The target is a sporulation protein from Pseudoflavonifractor: MTAYYPLLMKLGITPNYVAFSQTACALKLIRGNPDALQLVTKCLYPDVAKQFGTNWKAVERNIRSAADIAWRCNPQLVTNLAGYPLMERPKAAQFIAILSRADVSSLS

The starting binder is a nanobody, numbered sequentially along its chain: QVQLVESGGGLVQPGGRLRLSCAASGFTSSISLVQWYRQSPGTERELVAAIMIRGGRTDYGDSVKGRFTISRDNAKTTVYLEMNSLKPEDTATYYCSADARNTNYWGRGTQVTVSS

Backbone model:
Amino acid sequence: MTAYYPLLMKLGITPNYVAFSQTACALKLIRGNPDALQLVTKCLYPDVAKQFGTNWKAVERNIRSAADIAWRCNPQLVTNLAGYPLMERPKAAQFIAILSRADVSSLS
Amino acid sequence: QVQLVESGGGLVQPGGRLRLSCAASGFTSSISLVQWYRQSPGTERELVAAIMIRGGRTDYGDSVKGRFTISRDNAKTTVYLEMNSLKPEDTATYYCSADARNTNYWGRGTQVTVSS
Repeated sequence: MTAYYPLLMKLGITPNYVAFSQTACALKLIRGNPDALQLVTKCLYPDVAKQFGTNWKAVERNIRSAADIAWRCNPQLVTNLAGYPLMERPKAAQFIAILSRADVSSLS
Repeated sequence: QVQLVESGGGLVQPGGRLRLSCAASGFTSSISLVQWYRQSPGTERELVAAIMIRGGRTDYGDSVKGRFTISRDNAKTTVYLEMNSLKPEDTATYYCSADARNTNYWGRGTQVTVSS
């Protein structure tokens, strides 16, 4: 069970989106190996892609879609999680980094 | 509940200066983010500047970088937008926005008009 599910839903990313499952998977993988965040295209996205029977570019596209949803639905929450000002939608890798630092224990 | 009141708008000539204020009242201790937006008739609202209340980090829209400065009163709950080298395209209603505990509050806006 992923502690990030409530956070994703607060951002408007619901379980019916492919983006939900792949973003949650990415965050779970980062919890098990924080170094994956340094190598998103070489390690993180390919590892997510293996679990979903797809390729790393499709994973990046889906995470970018999740970032777009979050930015449209709750840009202030995204900015607060980042801890620095965001003037536009975060990039896919940036979005994952922002969510990976979130304190999910306070989201219930 | 947070209430925001903008002030400091007015008519100014190109190249001029203005300082806008956003005064917050009510339950202000939970404010984490303050932003300035602007909107001209017939256009979408544009994010102009932002400040993280914790830490004081700031950022700006490309159209105003180097000309505008957002800052916070150390004593309290007022956020400023210093606007220098004003241009006619800066003419807009300027709105202050504050986020507190995932609730976004807006002021009524203050008009800035830059013309000869």

Every structure and binding outcome here is computed rather than measured.

Binder D59, in CDR2, rests against target loop residues P85 and M87. Does D59W cost us anything in binding? Yes, predicted binding drops, and the starting design remains the baseline. The candidate has no reliable pose, but tryptophan may be too bulky here.

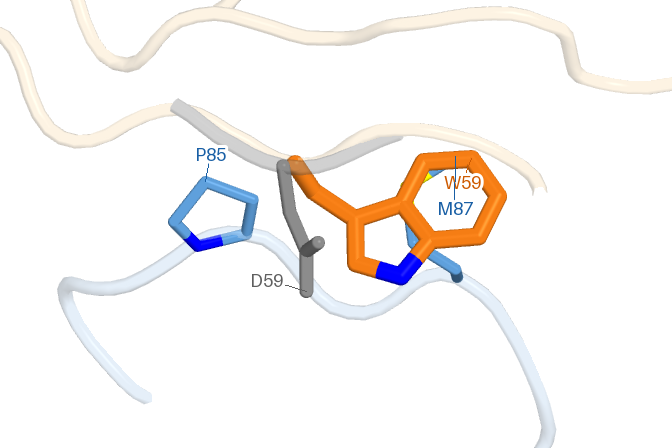
D59W is overlaid on the earlier pose, with the old side chain gray, the new one orange, and target P85 and M87 blue. Here and below, any dashes link polar atoms that lie close in one sampled model; some don't hold up in repeat predictions, and the text doesn't count them.

In CDR1, binder L33 lies against Q76 and T79 on a target helix. Does L33Q loosen the binder's hold? Yes, the predicted hold is greatly reduced. No dependable pose emerges; a polar amide probably substitutes poorly for leucine's nonpolar surface.

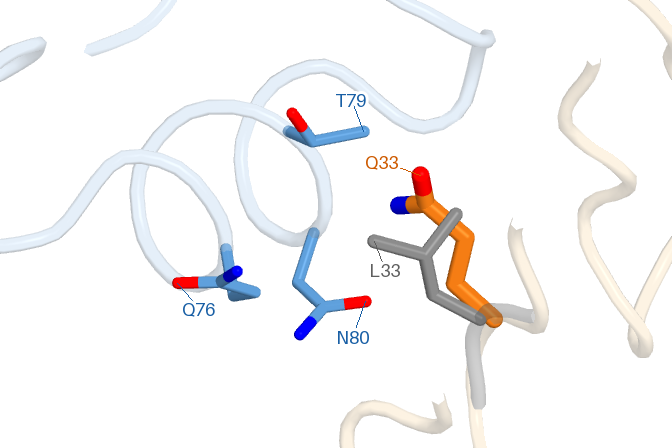
L33Q is overlaid on the earlier pose beside target Q76, T79 and N80.

Binder S32 and D99 hydrogen-bond to target N80, D99 also meets Q76, and binder M52 covers target G83, Y84 and P85. After S32R, M52D and D99Y, is binding more or less avid? Far less avid, by prediction, and the pose is uncertain. Lost hydrogen bonds or a charge against the loop could be responsible, but we cannot separate the edits.

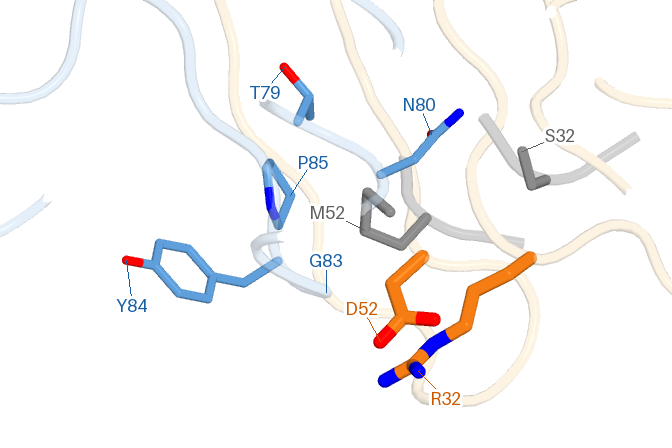
M52D and S32R appear with target T79, N80, G83, Y84 and P85.

In CDR3, binder D99 contacts target Q76 and N80, while binder N102 grazes target K10 and L77. Could D99L with N102G weaken the interaction? Unlikely; the pair is predicted to strengthen it, and both edits enter the baseline. L99 lies against Q76 and N80 without the hydrogen bond, and G102 brushes only K10. Elsewhere, binder L47 gains contact with target W71, and binder N104 gains hydrogen bonds to target N74 and Q76. Removing a charge may let the binder settle better against the helix, though neither edit is tested alone.

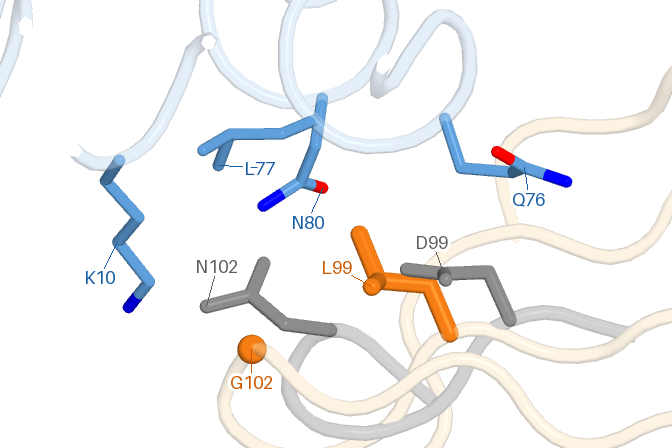
D99L and N102G appear with target K10, Q76, L77 and N80.

Binder M52 spans target G83, Y84 and P85, and binder G102 skims target K10. Is binding preserved with M52W and G102Q? No, predicted binding falls sharply, leaving no trustworthy pose. A rigid indole may fit the loop less well than flexible methionine, although glutamine could contribute.

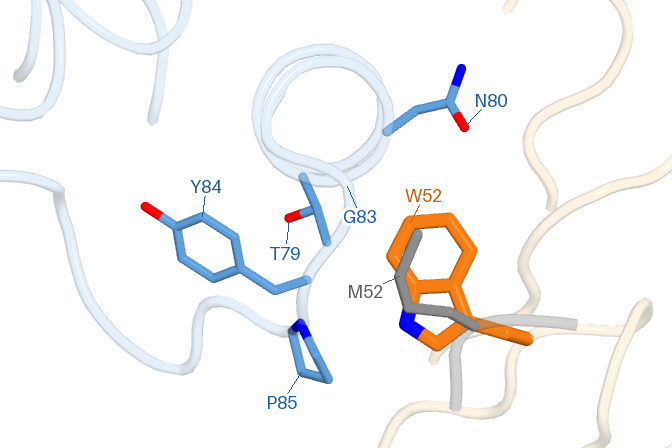
M52W appears with target T79, N80, G83, Y84 and P85.

Binder L33 meets target Q76 and T79, while binder R57 lies along target Y84 and P85. True or false: with L33H and R57T, the candidate binds less well than the baseline? True, it is predicted to bind far less well. Its placement is unresolved, but polar histidine and short threonine could erode packing on helix and loop respectively.

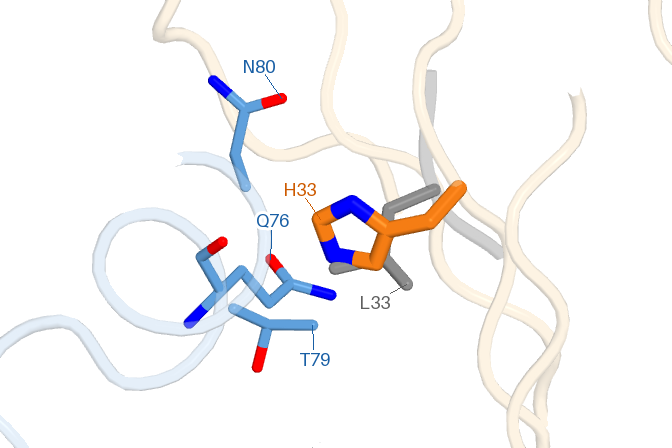
L33H appears with target Q76, T79 and N80.

Binder S32 hydrogen-bonds to target N80. Does S32G cost us anything? Yes, a great deal of predicted binding is lost, along with any reliable pose. This single edit suggests that the serine hydroxyl matters, though glycine may also make CDR1 too flexible.

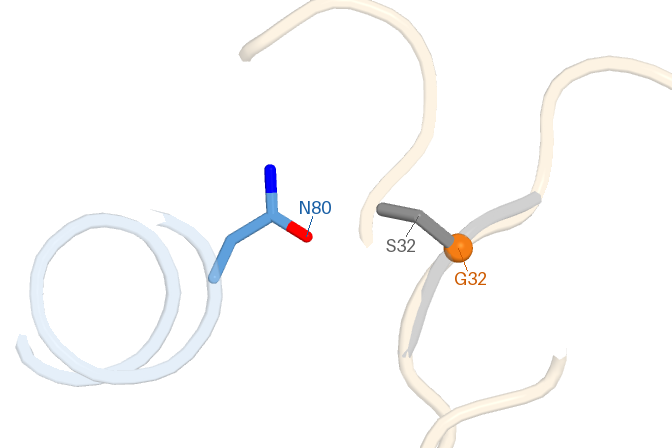
S32G appears beside target N80.

Return to binder L33, against target Q76 and T79. Does L33F reduce the hold? Yes, the modelled hold is much weaker, with no settled pose. Phenylalanine is nonpolar too, so the site probably asks for leucine's size and shape as well as its chemistry.

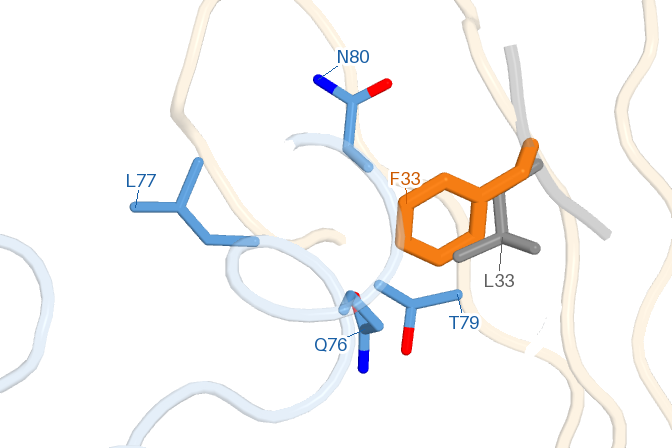
L33F appears with target Q76, L77, T79 and N80.

Binder A50 lightly touches target P85 and M87, and binder N104 hydrogen-bonds to target N74 and Q76. After A50E and N104Y, is binding more or less avid? Much less avid, the prediction says. Without a credible pose, we can only suspect that glutamate crowds the loop or that tyrosine disrupts the hydrogen bonds.

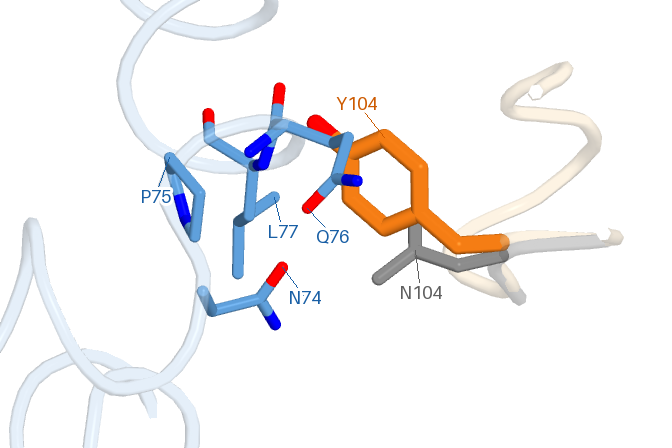
N104Y is overlaid on the earlier pose beside target N74, P75, Q76 and L77.

Binder S32 bonds to target N80, and binder R57 leans on target Y84 and P85. Could S32D with R57S weaken the interaction? Yes, it is expected to weaken greatly. The new contacts are uncertain; aspartate may fail to replace the hydroxyl, or serine may fall short of the loop.

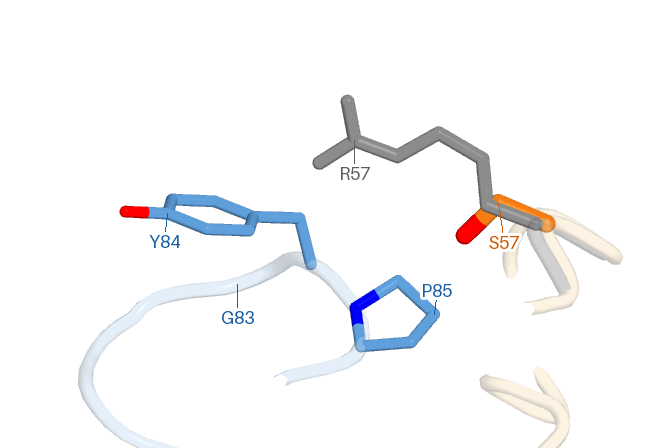
R57S is overlaid on the earlier pose beside target G83, Y84 and P85.

Binder L33 meets target Q76 and T79, binder R57 meets target Y84 and P85, and binder N104 bonds to target N74 and Q76. Is binding preserved with L33V, R57Y and N104D? No, computed binding is heavily reduced, and no clear pose remains. Disturbing three contact points at once may be too much, with no single edit provably at fault.

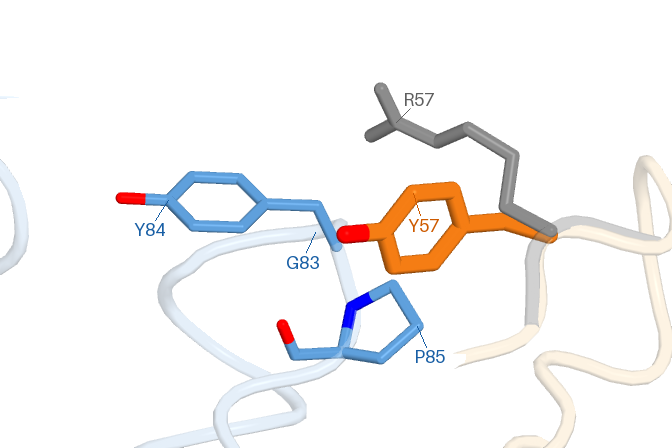
R57Y is overlaid on the earlier pose beside target G83, Y84 and P85.

Binder A50 grazes target P85 and M87, binder T58 grazes P85, and binder G102 grazes target K10. True or false: with A50S, T58S and G102I, the candidate binds less well than the baseline? False; it is predicted to bind better, and all three edits carry forward. I102 now packs against K10. S50 adds a faint touch on target T79, S58 still brushes P85, and binder N104 loses its hydrogen bond to target Q76. Isoleucine against lysine's hydrocarbon stem is a plausible source of the gain, but the serines may share the credit.

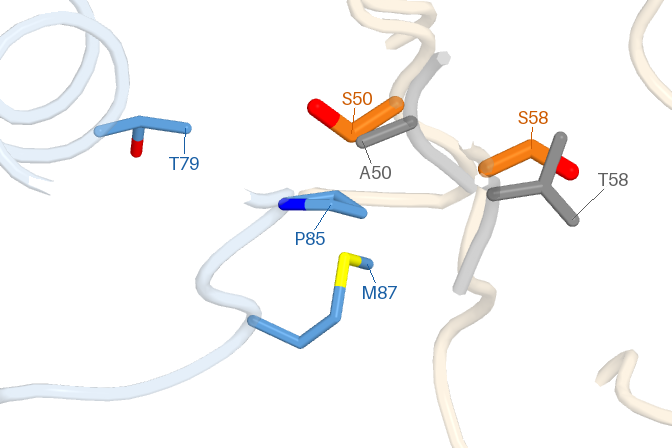
A50S and T58S appear with target T79, P85 and M87.

Binder Q35 skims target Q76 and T79, while binder N104 bonds to target N74 and rests on Q76. Do Q35L and N104T cost us anything? Yes, the predicted loss is large, and the pose becomes doubtful. Threonine may not reach N74, or leucine may unsettle the surface facing the helix.

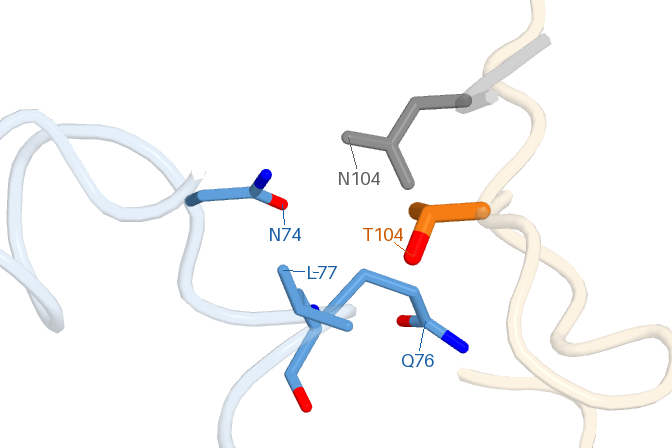
N104T appears with target N74, Q76 and L77.

Binder S97 just reaches target Q76, and binder L99 sits against target Q76 and N80. Do S97F and L99R loosen the hold? Yes, severely, according to the prediction. No convincing pose is found, though two large side chains could well crowd the helix.

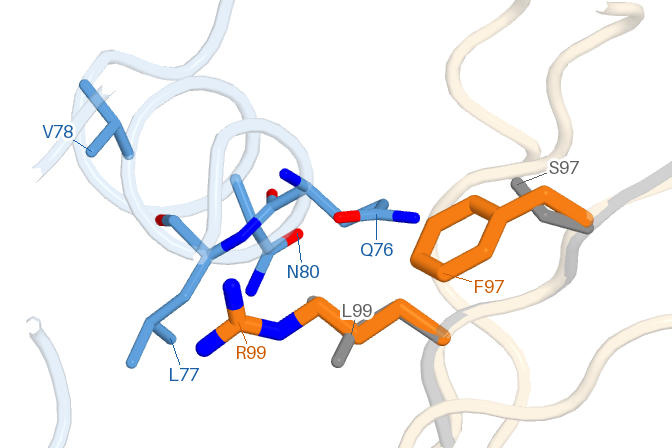
L99R and S97F are overlaid on the earlier pose beside target Q76, L77, V78 and N80.

Binder S32 hydrogen-bonds to target N80, and binder S58 brushes target P85. After S32M and S58R, is binding more or less avid? Far less avid, as modelled. M32 only grazes N80, while R58 keeps a slight touch on P85. The missing hydrogen bond is the likelier cause, in keeping with S32G.

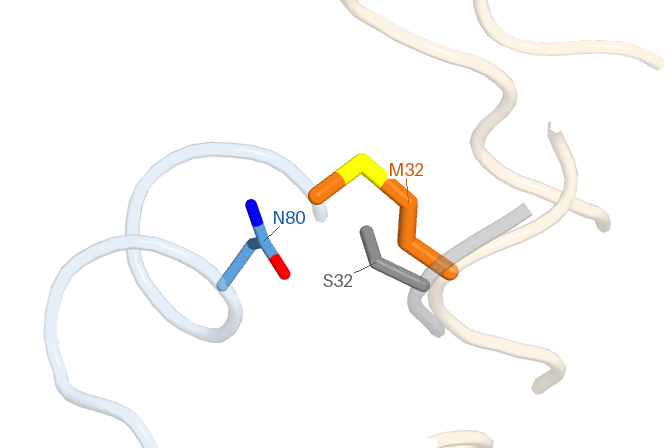
S32M appears beside target N80.

Binder R101, in CDR3, has no lasting contact with the target. Could R101K weaken the interaction? Unlikely; predicted binding stays similar, and the baseline keeps arginine. Lysine also finds no consistent partner, so exchanging one positive side chain for another probably changes little.

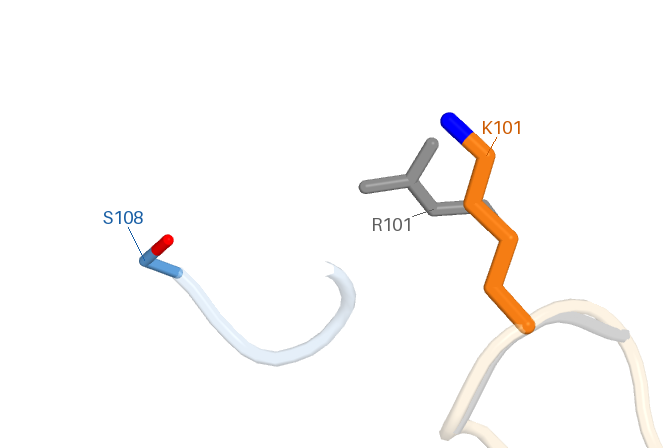
R101K appears with target S108.

Binder L99 rests on target Q76 and N80. Is binding preserved with L99T? Preserved and improved, by prediction, so the edit is kept. T99 packs against N80 alone, while binder L33, Y37 and S50 gain packing on target N80, Q76 and P85, respectively. A smaller, uncharged side chain may let these other residues settle closer.

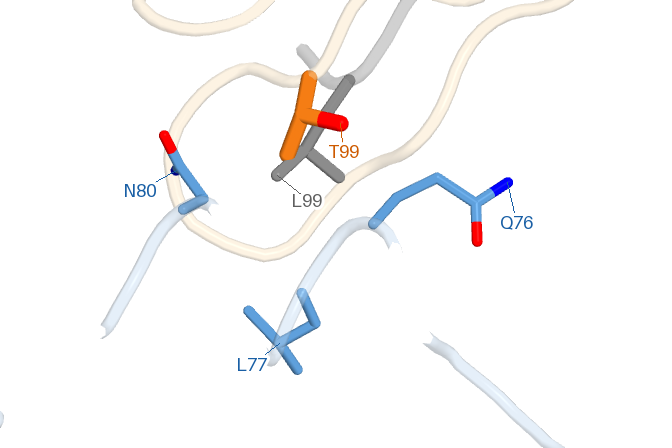
L99T appears with target Q76, L77 and N80.

The best design carries A50S, T58S, D99T and N102I, has a confidently modelled interface, and is predicted to bind far better than the start: QVQLVESGGGLVQPGGRLRLSCAASGFTSSISLVQWYRQSPGTERELVASIMIRGGRSDYGDSVKGRFTISRDNAKTTVYLEMNSLKPEDTATYYCSATARITNYWGRGTQVTVSS

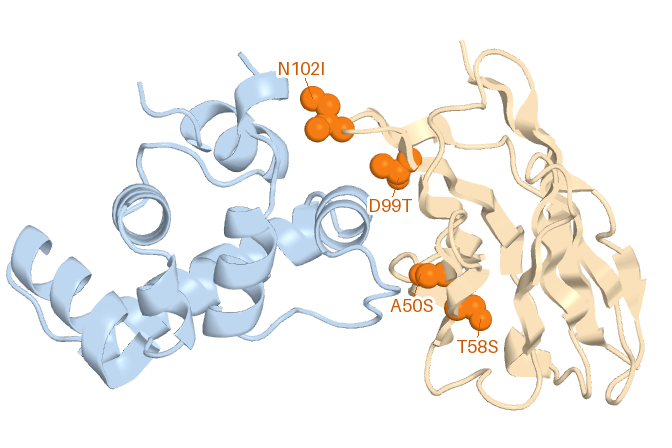
The final complex shows the target in pale blue and the binder in pale orange, with side chains changed from the start as orange spheres.

What does this target want from a binder? Around its helix from Q76 to N80, the predictions favor modest, uncharged side chains: binder S32 to hydrogen-bond with N80, L33 for aliphatic packing, a compact T99, and N104 to hydrogen-bond with target N74. In the final complex, binder Y37 also meets Q76, and binder R101 bonds to N80 through its backbone.

Along the target loop from G83 to M87, they favor keeping the binder's flexible M52 and long R57, with L47, a small S50 and D59 completing the surface. They also favor nonpolar I102, which ends up against target K10, L77 and L107. Several of these preferences rest only on contacts or grouped edits. The clearest things to avoid, for predicted binding, are removing the hydroxyl at binder position 32, putting a polar or aromatic residue at 33, and placing a bulky ring at 59.